# Fitting a minibinder to an Acinetobacter PF09907 family protein

How can one binder surface suit greasy, charged and polar neighbours at once? That is the problem on this PF09907 family protein from Acinetobacter, where leucine and isoleucine side chains lie among lysines, glutamates and amides. The binder, 91 residues long, meets them with four strands.

Target sequence: MKLLGLEKITVIECEFAKKWLISWISEIRDAHWRGAEDILKQFPKVSILENQCFEFSIHNSNWVICLQIAFSQRIAIIKAVNIKGANNGI

Starting binder: MKKHEERAKKYLREFMLSFLRRNGYTPLDEDGEFEVEEYRDGGDTYLFADARMPYRDPNGERYRLSAWMLYHIDKDGPHLIDPYISARRLR

Predicted complex (target, then binder):
Amino acid sequence: MKLLGLEKITVIECEFAKKWLISWISEIRDAHWRGAEDILKQFPKVSILENQCFEFSIHNSNWVICLQIAFSQRIAIIKAVNIKGANNGI
Amino acid sequence: MKKHEERAKKYLREFMLSFLRRNGYTPLDEDGEFEVEEYRDGGDTYLFADARMPYRDPNGERYRLSAWMLYHIDKDGPHLIDPYISARRLR
């Protein structure tokens, strides 16, 4: 899929998280997701949010990434990068 | 770029209002709340328009309609947008 919003992950400076993110980015770019079911098959622990938004927890960290997906356009957008539990809504 | 943002907001508002009216729902704020975020990719520009609008169903229950769309902007203007829509009950 086309991946937009990569500038938002630059706030993450943890080296383990960066290595995980490199793999995560590659998987999204190579992905051919048609719906949420395909994402769950690849990332079983993903949280499904409103409005085609998906929350990924970065392995061994408190960071979460909100990815919003336009399936028909094959575009994935990094909407937010947050610390788990610090979210005040959207 | 402001002109394209306002066009995106207008289109999405009209889409949301049309959806509510077709279903017999009553908008509580026809202006709604809108956010537009710009994304760039290799010289192309994408606008992500996101909107929320409170409404009542025929039974008087309150909900929030959420909708979003992408605009791909080149020299010819915005292209093909697939609005996504969902609703949740207000507490």

All structures and binding outcomes here are computed predictions, with no affinity measurements behind them. Each mutant is made from the working design, the best so far, and compared with it. Mutations are always in the binder, and target residues are labelled as such.

## S66E

Problem: Does an acid suit position 66, on strand 3?

Solution: S66E leaves predicted binding about the same. Serine only grazes target N51. Glutamate hydrogen-bonds to it but sits near the like charge of target E50, so the effects may cancel. Serine stays.

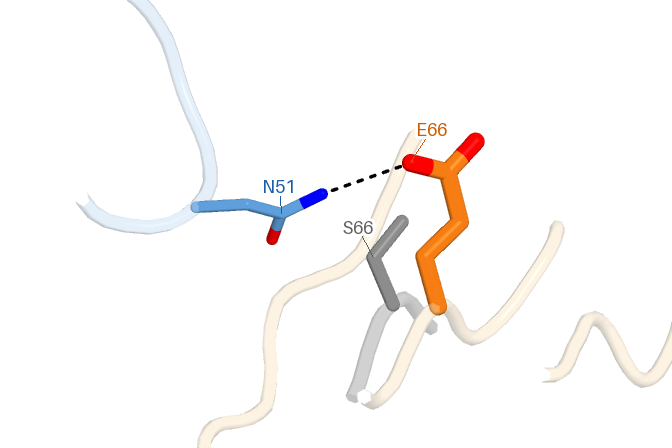
S66E beside target N51, with the old side chain gray, the new one orange and target residues blue. Throughout, dashed lines are the polar contacts of just the one model drawn; the text goes by what most predictions agree on, which may be fewer bonds.

## S86V

Problem: What happens when valine replaces a hydroxyl-bearing residue on strand 4?

Solution: S86V makes no clear difference to predicted binding. A hydrogen bond to target N51 becomes a nonpolar contact with the same residue, apparently an even trade here. The mutation is not kept.

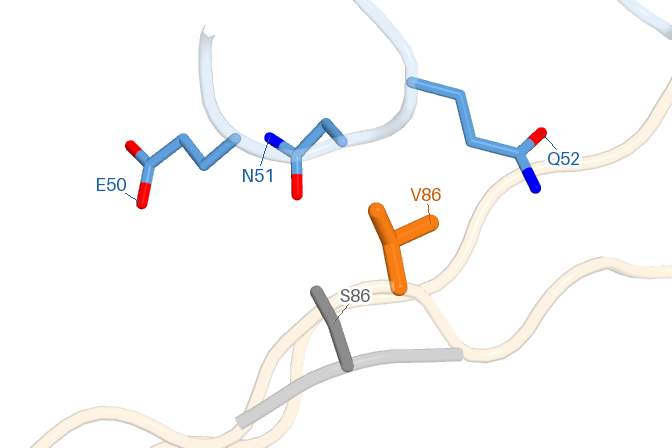
S86V with target E50, N51 and Q52.

## D50E

Problem: How does a longer acid fare on strand 2?

Solution: With D50E, predicted binding holds level. Aspartate has no steady partner, and glutamate merely brushes target N51. Binder R88 loses its salt bridge to target E50, at no evident cost. Aspartate remains.

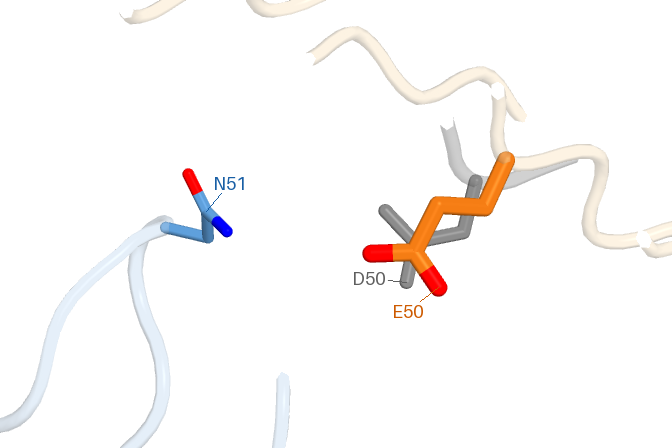
D50E next to target N51.

## R88W

Problem: Can an aromatic ring stand in for arginine on strand 4?

Solution: R88W is predicted to bind about as well. The salt bridge to target E50 gives way to a glancing contact with target N51, suggesting that this design can spare the bridge. Arginine is retained.

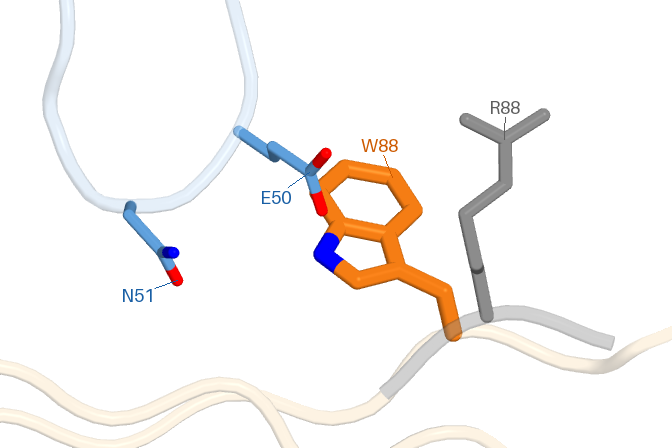
R88W with target E50 and N51.

## Y46E

Problem: Position 46, on strand 2, faces a target lysine. What does glutamate do there?

Solution: Y46E is predicted to weaken binding. Tyrosine rests against target K2 and L4, whereas the mutant cannot be placed reliably on the target. Lost ring packing is a plausible cause, though there are no dependable new contacts to inspect. Tyrosine stays.

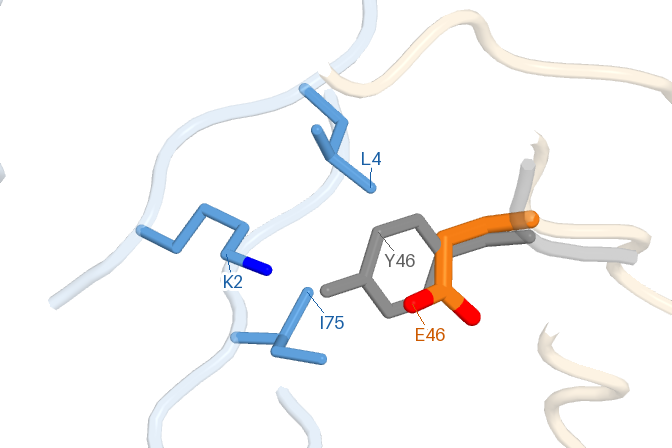
Y46E with target K2, L4 and I75.

## Y46W

Problem: What about a larger ring at the same position?

Solution: Y46W leaves predicted binding essentially unchanged. Tryptophan keeps the contacts with target K2 and L4 and also reaches target I75. Either ring seems to cover this patch adequately, and tyrosine is retained.

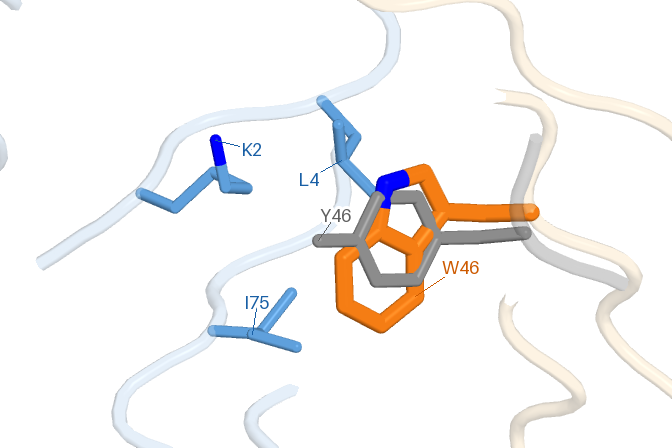
Y46W with target K2, L4 and I75.

## I81L

Problem: Does moving a side-chain branch matter on strand 4?

Solution: I81L is predicted to strengthen binding. Isoleucine hardly reaches target Q73, while leucine settles against it. Branching one carbon farther from the backbone probably allows a closer fit. L81 enters the working design.

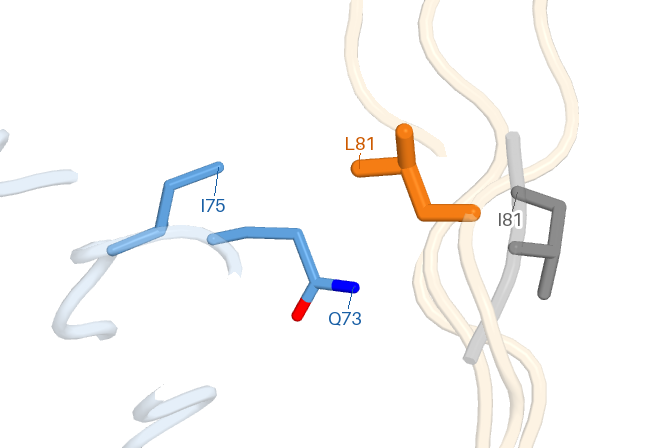
I81L with target Q73 and I75.

## D41Y

Problem: What follows when tyrosine replaces a salt-bridging aspartate on strand 1?

Solution: Binding is predicted to strengthen with D41Y. Aspartate pairs with target K2 and touches target L4; tyrosine lies across target K2, L3 and L4. Lysine's long hydrocarbon stem can support a ring, and this broader cover may outweigh the charge pair.

Hydrogen bonds also appear from binder Y46 to target K2, from the binder's L81 backbone to target Q73, and from binder D82 to target S72. Binder W68 and L70 lose touch with target I69 and I77, respectively. Y41 is carried forward.

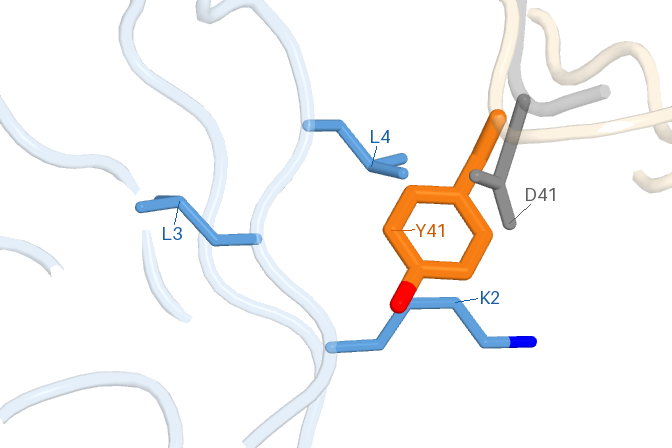
D41Y with target K2, L3 and L4.

## S86V alongside Y41 and L81

Problem: How does valine at 86 behave in this background?

Solution: Here S86V is predicted to weaken binding. Valine again replaces the hydrogen bond to target N51 with packing. This time, hydrogen bonds from binder W68, L81 and D82 also vanish, despite added packing elsewhere. Serine may now support a wider polar network, and it stays.

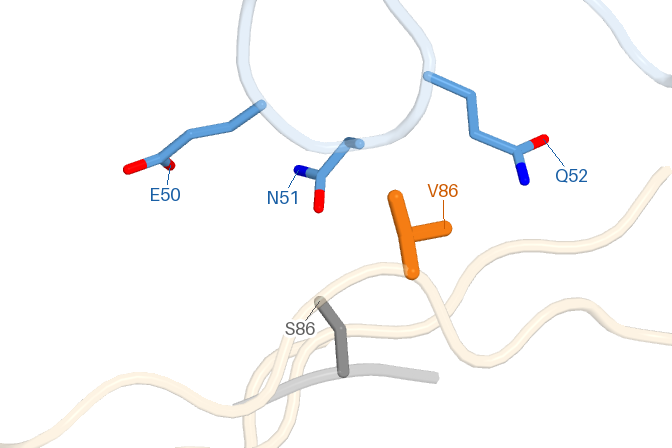
S86V with target E50, N51 and Q52.

## Y41W

Problem: How does tryptophan compare with tyrosine at 41?

Solution: Predicted binding weakens with Y41W. Tryptophan touches target K2 and L4 but misses L3, and binder L81 and D82 lose their hydrogen bonds to target Q73 and S72. Ring shape seems to matter more than size. Y41 remains.

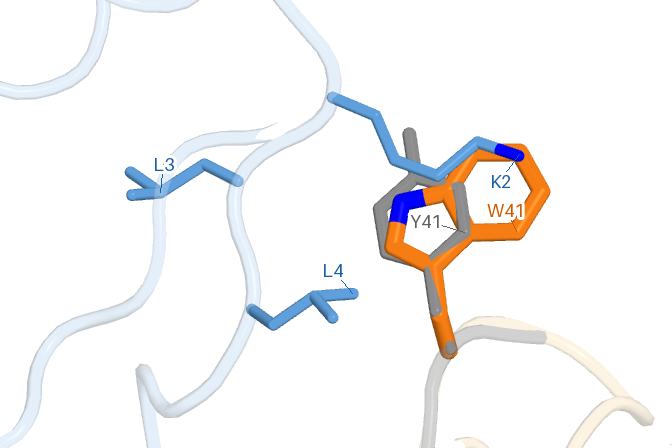
Y41W with target K2, L3 and L4.

## R88E

Problem: What does reversing the charge at 88 do?

Solution: R88E is predicted to weaken binding. Arginine leans on target E50 and forms a salt bridge with it; glutamate puts a like charge there. The hydrogen bonds from binder L81 and D82 also go. Since tryptophan was tolerated earlier, repulsion is a likelier cause than the missing bridge alone. Arginine stays.

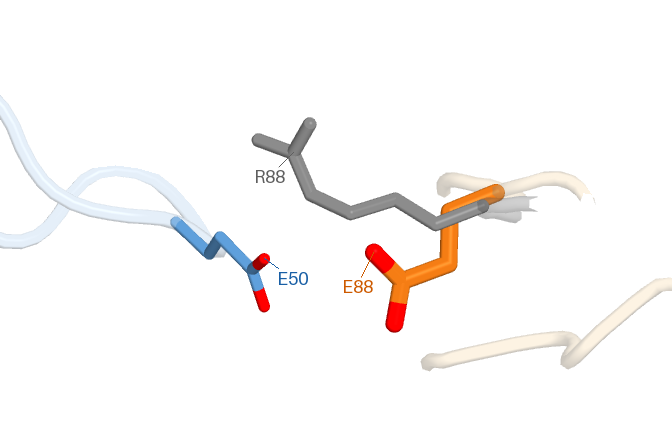
R88E beside target E50.

## D50Y

Problem: Does tyrosine suit binder position 50?

Solution: The prediction for D50Y is weaker binding. Aspartate skims target K79, whereas tyrosine hydrogen-bonds to target N51. Binder L81 and D82 again lose their earlier hydrogen bonds, although the D82 backbone gains one to target Q73. Such losses recur across different mutants, so they may reflect a small overall shift, and the local contacts do not explain the result. D50 is retained.

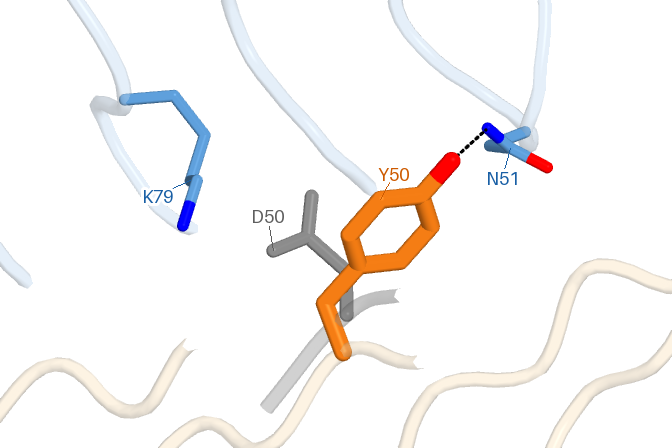
D50Y with target N51 and K79.

## L81I

Problem: With Y41 present, what does returning to isoleucine at 81 do?

Solution: L81I is predicted to weaken binding greatly. Isoleucine still touches target Q73, but the backbone hydrogen bond to it disappears, as do binder D82's contacts with target S72 and Q73. Branching near the backbone may keep this stretch from seating closely. Leucine stays.

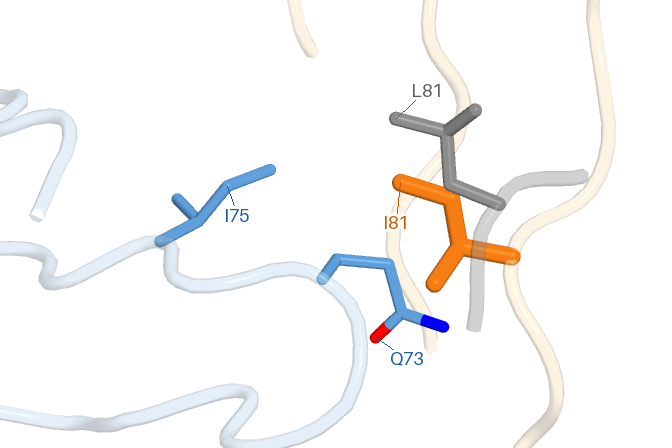
L81I with target Q73 and I75.

## D82E

Problem: What comes of lengthening the acid at 82, on strand 4?

Solution: D82E is predicted to strengthen binding greatly. Aspartate touches target A70 and Q73 and hydrogen-bonds to target S72. Glutamate keeps these contacts, nestles against S72 and adds hydrogen bonds to the target backbone at S72 and Q73. The extra methylene probably brings its carboxylate within reach of the backbone NH groups.

Binder D50 also gains a salt bridge to target K79, and binder Y46 reaches target I75. E82 joins the working design.

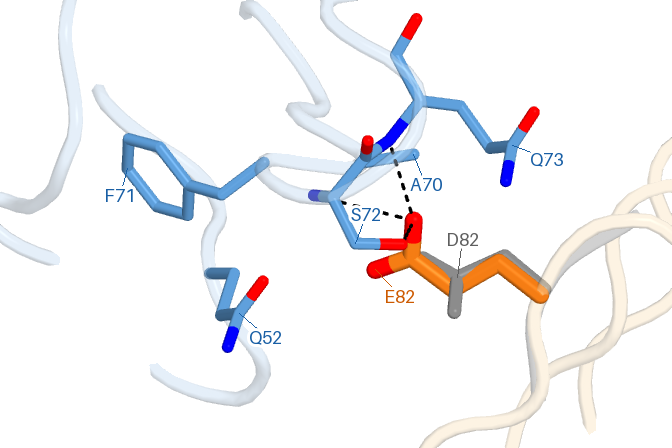
D82E with target Q52, A70, F71, S72 and Q73.

## F48L

Problem: Can leucine do phenylalanine's job on strand 2?

Solution: F48L is predicted to weaken binding. Phenylalanine spans target Q68, I77 and K79, while leucine meets only K79. Binder E82 also loses its bonds to the target backbone. The broad ring seems necessary to fill this space, and F48 stays.

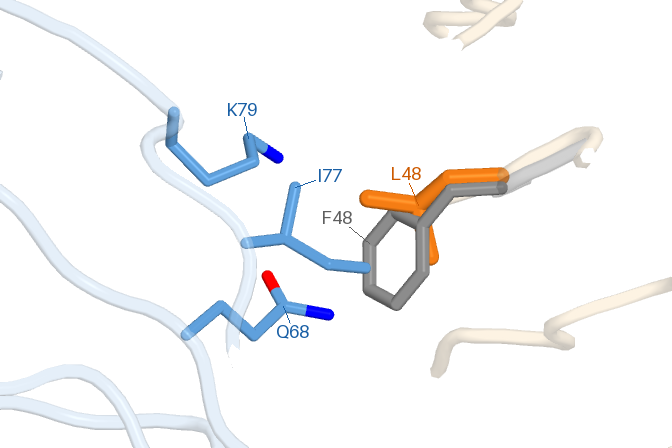
F48L with target Q68, I77 and K79.

## S86V alongside Y41, L81 and E82

Problem: How does valine at 86 fare with E82 present?

Solution: Now S86V is predicted to weaken binding sharply. Valine touches target N51 and Q52 but gives up the hydrogen bond to N51. Binder D50 and R64 lose their salt bridges, and binder E82 its bond to the target's S72 backbone, although binder E37 gains a bridge to target K79. A swap that was neutral at the start may cost more as polar contacts become interdependent. Serine remains.

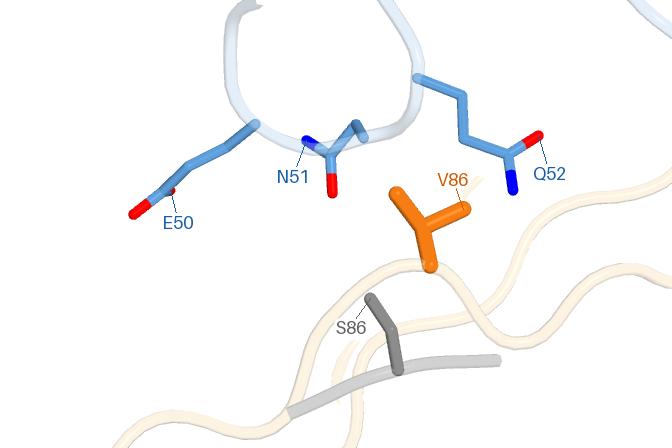
S86V with target E50, N51 and Q52.

## Y84G

Problem: What happens without a side chain at 84, on strand 4?

Solution: Binding is predicted to weaken with Y84G. Tyrosine covers target N51 and Q52, while glycine scarcely contacts N51. Binder S66 and W68 pick up contacts nearby, but binder S86 loses its hydrogen bond to target N51. Lost cover and a more flexible strand could both contribute. Y84 is retained.

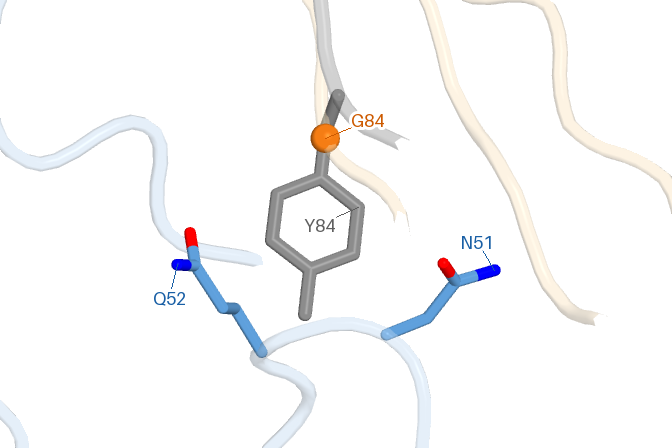
Y84G with target N51 and Q52.

## What this target wants

The best design overall is D41Y+I81L+D82E. It has a confidently modelled interface and is predicted to bind far more strongly than the starting binder.

Final binder: MKKHEERAKKYLREFMLSFLRRNGYTPLDEDGEFEVEEYRYGGDTYLFADARMPYRDPNGERYRLSAWMLYHIDKDGPHLLEPYISARRLR

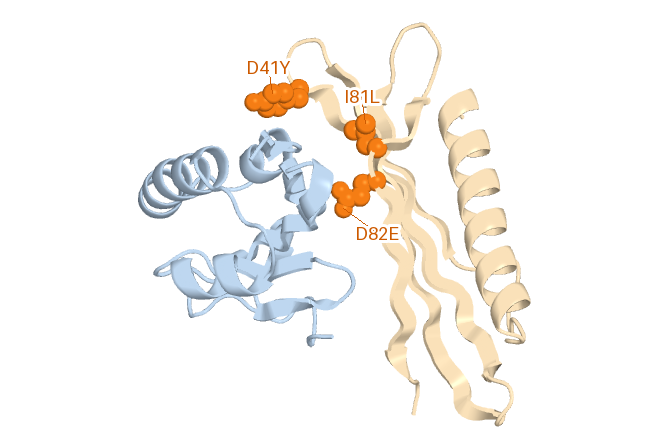
The final complex, with the target pale blue, the binder pale orange and side chains that differ from the start shown as orange spheres.

The predictions favor aromatic cover over the target's hydrophobic residues and lysine stems: tyrosine at binder position 41 across target K2, L3 and L4, tyrosine or tryptophan at 46, and phenylalanine at 48 over target I77.

Near target S72 and Q73, they favor leucine at binder position 81 and glutamate at 82, apparently for close fit and hydrogen bonding that involves the backbones. Around target N51 and Q52, they favor the binder's Y84 ring and S86 hydroxyl. Binder E37, Y39, R64, W68 and L70 also contact the target, but their importance is untested.

The predictions argue against acids at binder positions 46 and 88, aspartate or tryptophan at 41, tyrosine at 50, isoleucine at 81, and the smaller side chains tried at 48 and 84. They also disfavor valine at 86 once the surrounding polar contacts have formed.